# Nanobody substitutions against a polyketide cyclase

The target is a polyketide cyclase from Mycobacteriaceae: MVELYNLELWNNQRYDLVDEIIADTMVRHEVGESHTLSRADARKRVEDMWEQFESLTFVLNSVIADEDGQHVAIVYDSTISAKDGSEFKIASIEVFKVVDGRITDVWNCGYGQGVWS

The starting nanobody, numbered sequentially along its chain: QVQLQESGGGLVQAGGSLRLSCTTSGFTFGLYALSWFRQAPGEEREFVGAIIFVGDYTDYADSVEGRFTISRDNAKNTFYLQMNSLKTEDTAVYYCARSSDPLPIGKREEDLSVWGQGTQVTVSS

All structures and binding effects here are computed predictions, plausible perhaps, but not measured.

## CDR1 and the base of CDR3

What happens when the binder takes Leu31→Met and Arg98→Asn together?

Predicted binding is weaker, so the starting design remains the baseline. There, Leu31 rests against target Gly110, and Arg98 forms a salt bridge with target Glu33. The variant cannot be placed reliably on the target. Losing the charge pair is a plausible cause, though either substitution could be responsible.

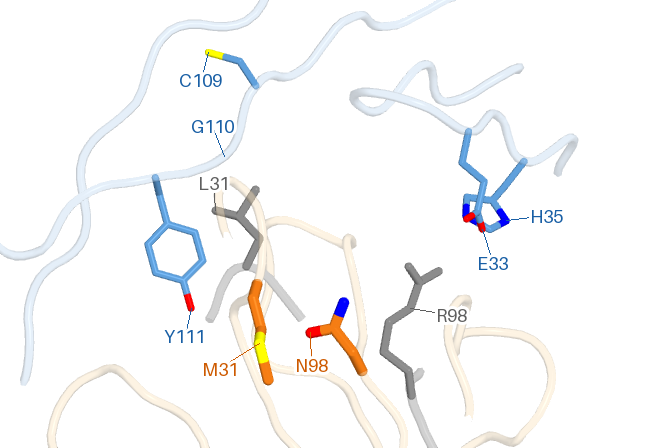
Leu31→Met and Arg98→Asn near target Glu33 and Gly110, with old side chains gray, new ones orange and target residues blue. Here and below, any dashes link polar atoms that lie close in one sampled model; only those that persist from model to model count as bonds in the text.

## CDR3 between the target's strand and helix

How does the binder fare with Ser100→Leu and Asp101→Glu?

It comes out level in the prediction, and neither substitution is kept. Leu100 preserves serine's backbone hydrogen bond to target His35 and adds packing there, while Glu101 pairs with target Arg45 as aspartate does. Elsewhere, binder Leu31 gains contact with target Tyr111, but binder Arg108 loses its salt bridge to target Asp48.

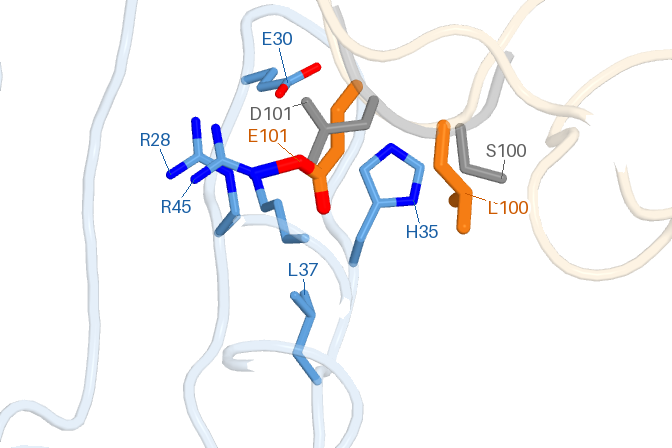
Ser100→Leu and Asp101→Glu beside target His35 and Arg45.

What do Ser100→Thr and Pro104→Leu do to the starting design?

Predicted binding is about the same, and the baseline stands. Thr100 only grazes target His35, without serine's backbone hydrogen bond. On the target's helix, Leu104 lies against Asp48, whereas proline meets Arg45 and Met49.

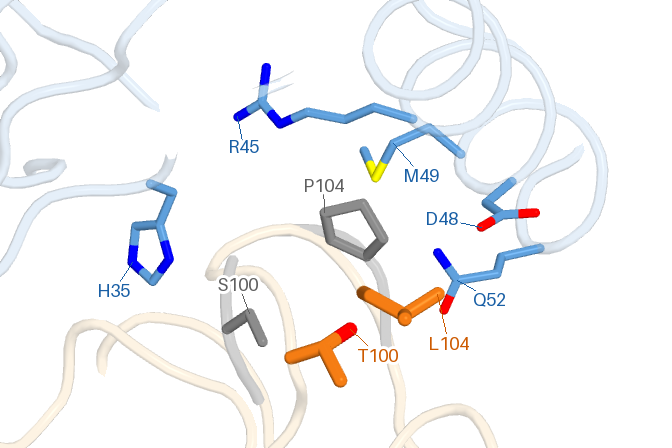
Ser100→Thr and Pro104→Leu with target His35, Arg45, Asp48 and Met49.

What if Pro104→Leu comes with Phe53→Gly in the binder's CDR2?

The two designs are comparable by the score, so this pair is also set aside. Binder position 53 makes no consistent target contact as either residue, which may explain why its ring seems dispensable. Leu104 retains proline's contact with target Met49 but not with Arg45.

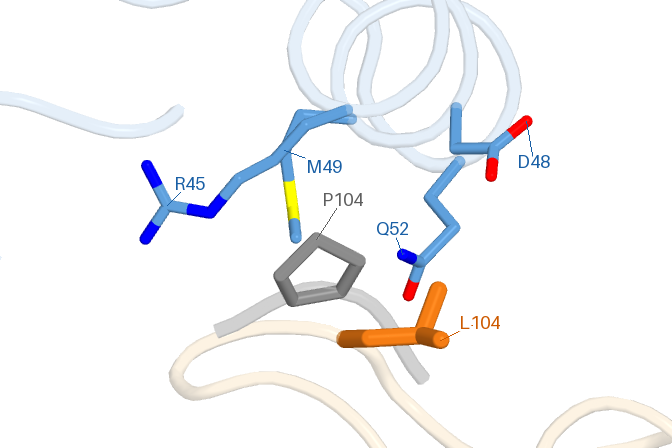
Pro104→Leu facing target Arg45, Asp48, Met49 and Gln52.

Does pairing Pro104→Trp with Arg108→Glu move the prediction?

The modelled interface holds about even, and the baseline is unchanged. Tryptophan covers target Asp48 and Met49 in place of Arg45 and Met49. Binder Arg108 sits near both the attractive Asp48 and the repulsive Lys44 of the target, while Glu108 has no regular partner. Giving up both interactions may roughly cancel out.

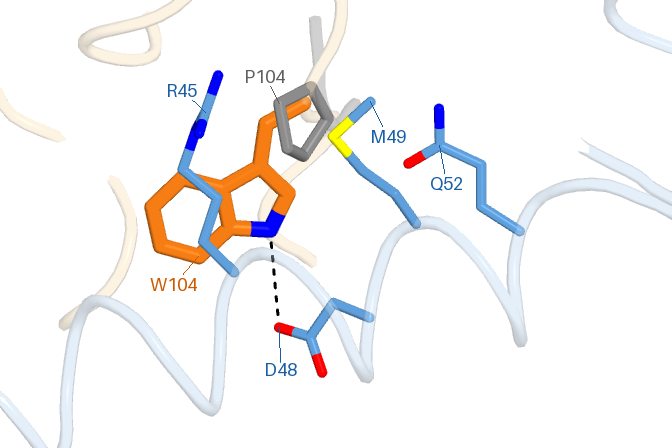
Pro104→Trp alongside target Arg45, Asp48 and Met49.

Where does the combination of Ser100→Asp and Pro104→Leu land?

It comes out far ahead in the prediction, and both substitutions enter the baseline. Asp100 trades serine's backbone hydrogen bond for packing against target His35, despite lying near the negative Glu33. Leu104 spans target Arg45, Asp48 and Met49.

Other contacts shift too. Binder Tyr32 gains a hydrogen bond to target Glu30, and the backbone of binder Leu103 gains one to target Gln52, while the salt bridge from binder Arg108 disappears. This trial alone cannot divide the credit between the substitutions.

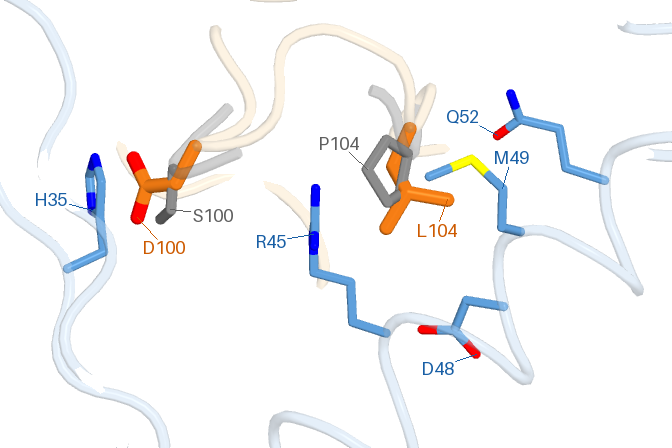
Ser100→Asp and Pro104→Leu among target His35, Arg45, Asp48, Met49 and Gln52.

How does this baseline respond to Leu103→Met?

The modelled interface deteriorates, so leucine stays. Methionine keeps leucine's contacts with target Met49 and Tyr111 and its backbone hydrogen bond to Gln52, and also reaches Phe88 and Ile90. These contacts do not explain the loss, though holding a more flexible side chain in place may carry a cost.

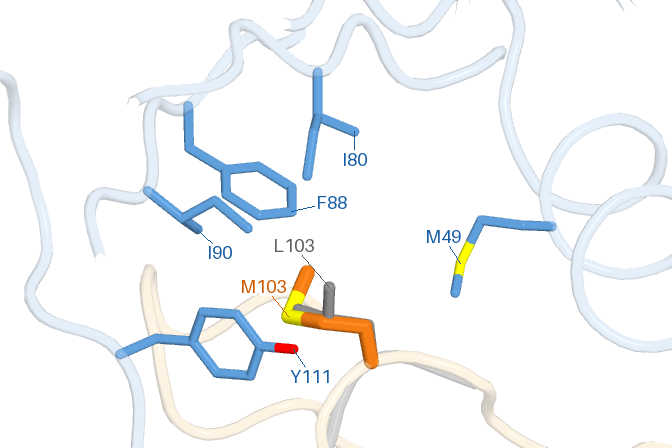
Leu103→Met amid target Met49, Phe88, Ile90 and Tyr111.

What follows from Asp100→Ser, with Leu104 left in place?

Predicted binding is much weaker, and Asp100 is retained. Serine has no lasting contact with the target, whereas aspartate lies against His35. Binder Leu103 also loses its hydrogen bond to target Gln52, and Leu104 slips away from target Arg45. This isolates position 100 as important in the Leu104 background, perhaps because it helps set the shape of the loop.

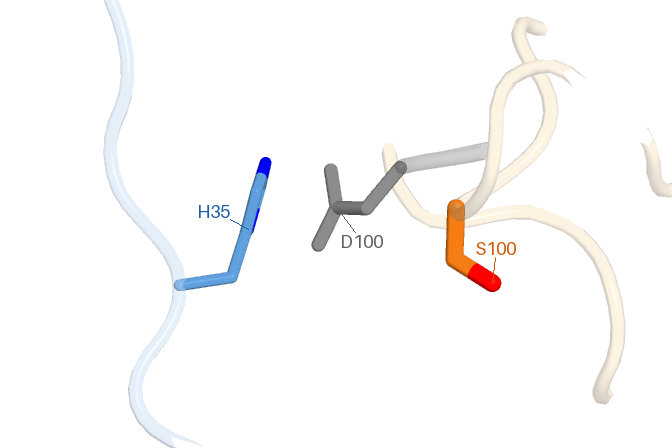
Asp100→Ser next to target His35.

## CDR2 and CDR3 contacts

What is the effect of Gly55→Thr together with Ile105→Asn?

The variant is far inferior by the score and is dropped. In the baseline, Gly55 just brushes target Phe88 and Gln113, while Ile105 holds target Gln52 through packing and a backbone hydrogen bond. No dependable arrangement emerges for the variant. Branched threonine might crowd its site, or polar asparagine might fail to replace isoleucine's packing, but the two effects cannot be separated.

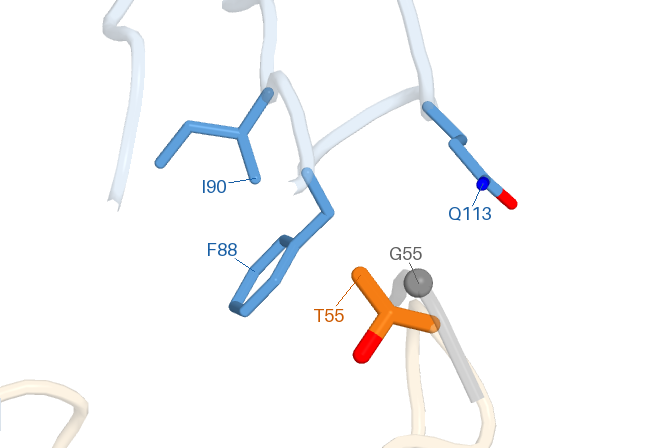
Gly55→Thr near target Phe88, Ile90 and Gln113, with the variant overlaid on the baseline's pose.

Does Asp100→Asn make a difference?

Predicted binding hardly changes, and the baseline keeps aspartate. Asparagine also lies against target His35, without placing a negative charge near Glu33. Their shared shape therefore seems to matter more than charge. Contact with His35 may not suffice, since Leu100 makes it too, in a different background, without a gain.

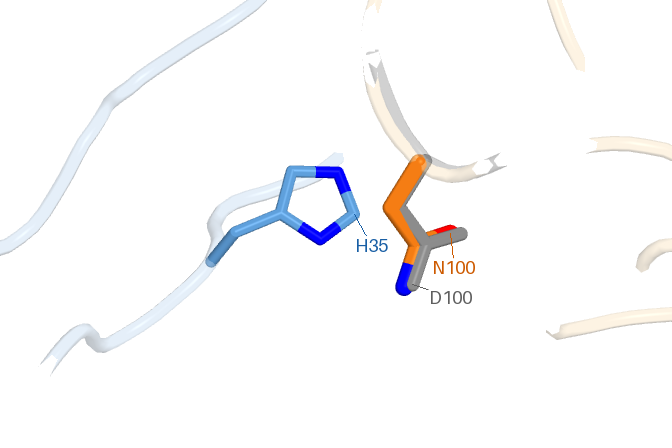
Asp100→Asn beside target His35.

## CDR1 and the target's Gly110–Tyr111 loop

How does Leu31→Tyr compare with the baseline?

Predicted binding is stronger, and Tyr31 is carried forward. Leucine at this stage only skims target Glu30, Val31 and Gly110. Tyrosine settles against target Glu30, Gly110 and Tyr111 and forms a hydrogen bond with target Asn108. Its broad ring and polar tip appear to suit this partly polar surface, outweighing lost contacts such as that of binder Leu103 with target Tyr111.

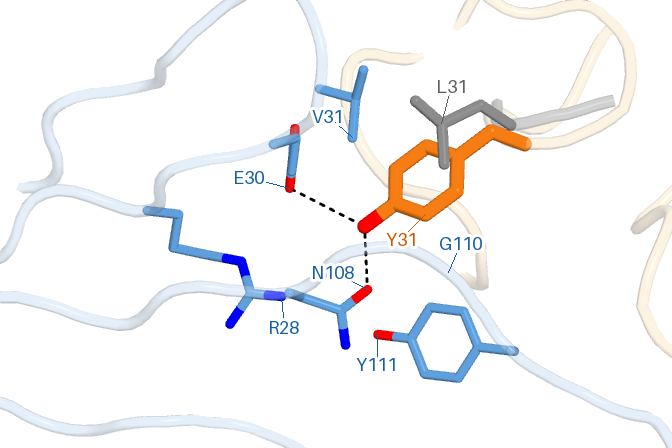
Leu31→Tyr with target Glu30, Asn108, Gly110 and Tyr111.

What does Tyr31→Asn do at the same site?

It falls behind in the prediction, so tyrosine remains. Asparagine scarcely reaches target Gly110, and both the ring's packing and the bond to target Asn108 are gone. Neighbouring binder Tyr32 also loses its packing with target Glu30 and its hydrogen bond to His35. Polarity without tyrosine's reach seems insufficient.

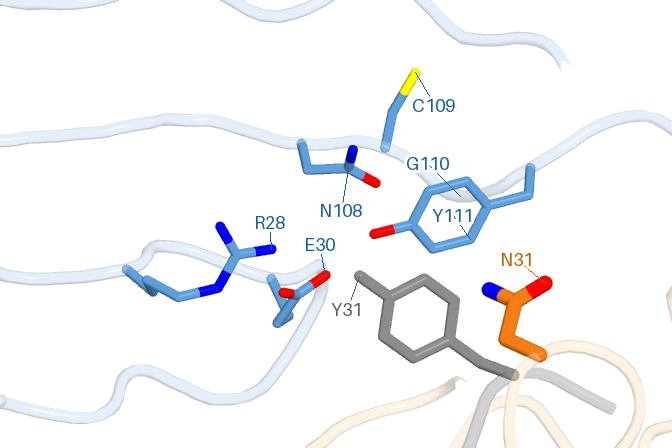
Tyr31→Asn opposite target Glu30, Asn108, Gly110 and Tyr111.

## Around the target's Phe88 and Tyr111

What comes of Val54→Ala in CDR2?

The prediction is essentially a tie, and valine stays. Valine contacts target Ile90, Tyr111 and Gly112, while alanine keeps only Tyr111. Meanwhile, binder Asp101 regains packing with target Arg45, and binder Leu103 with target Tyr111. Such adjustments may make up for the smaller side chain.

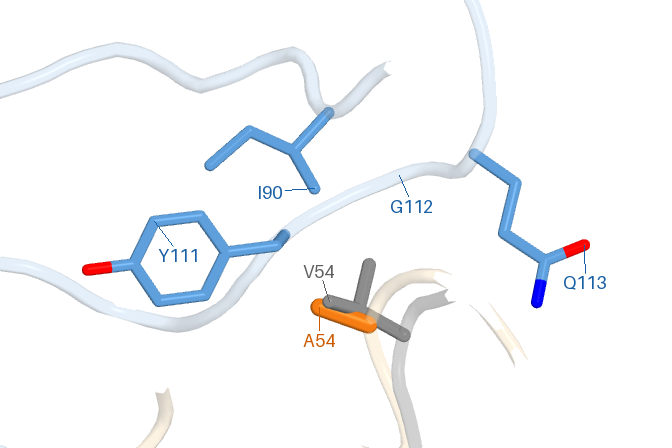
Val54→Ala near target Ile90, Tyr111 and Gly112.

How does the interface take Tyr57→Phe?

The variant is neither superior nor inferior by the score, leaving the baseline as it is. Both rings sit against the target's Phe53, Ala82 and Phe88. This suggests that the hydroxyl adds little at this hydrophobic patch.

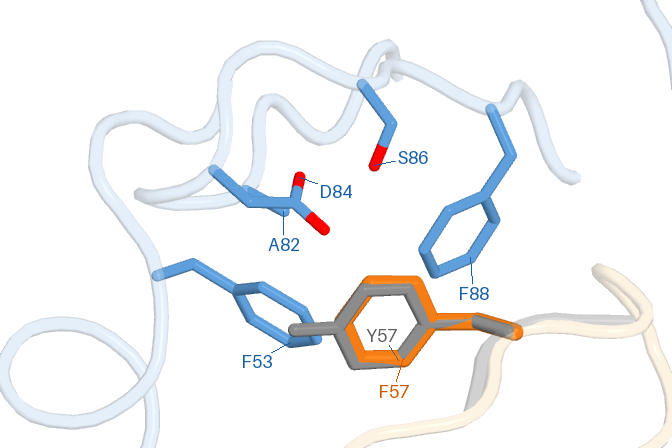
Tyr57→Phe with target Phe53, Ala82, Asp84 and Phe88.

What happens with Gly55→Ala and Pro102→Ala together?

The modelled interface improves, and both substitutions join the baseline. Ala55 sets a methyl group against target Phe88, which glycine only brushes, and Ala102 keeps proline's contact with target Tyr111. Binder Val54 loses target Ile90 and Gly112, and binder Tyr57 loses target Phe53. The new hydrophobic contact may help, as may releasing proline's backbone constraint, but neither substitution is tested alone.

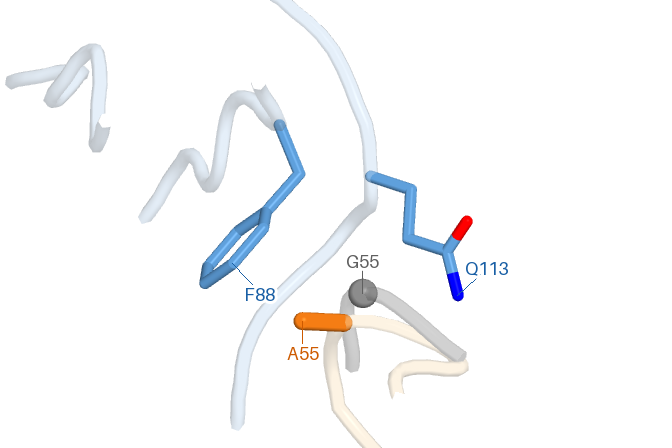
Gly55→Ala beside target Phe88 and Gln113.

## The whole interface

The best design overall carries Leu31→Tyr, Gly55→Ala, Ser100→Asp, Pro102→Ala and Pro104→Leu. Its predicted binding is far stronger than the starting design's, and its interface is modelled with confidence.

Its sequence is: QVQLQESGGGLVQAGGSLRLSCTTSGFTFGYYALSWFRQAPGEEREFVGAIIFVADYTDYADSVEGRFTISRDNAKNTFYLQMNSLKTEDTAVYYCARSDDALLIGKREEDLSVWGQGTQVTVSS

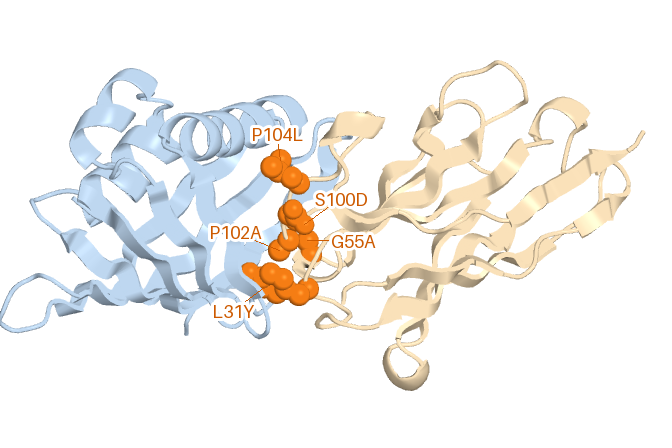
The final complex, with the target pale blue, the binder pale orange and side chains that differ from the start as orange spheres.

In CDR3, the predictions favor aspartate or asparagine at position 100, against target His35. They prefer leucine to methionine at 103, by the target's hydrophobic Met49 and Ile90. Leu104 lies along the helix, although its own contribution is never isolated, and the backbones of Leu103 and Ile105 hydrogen-bond to target Gln52. Binder Arg98 and Asp101 supply opposite charges for target Glu33 and Arg45.

In CDR1, the favored residue at 31 is tyrosine, which can both cover the target's loop and reach its Asn108. In CDR2, either tested aromatic ring serves at 57, and valine or alanine at 54. Alanines at 55 and 102 are favored as a pair.

The predictions argue against serine at 100 alongside Leu104 and against asparagine at 31. They also disfavor combining Met31 with Asn98, or Thr55 with Asn105, pairs that each remove a CDR3 side chain that engages the target.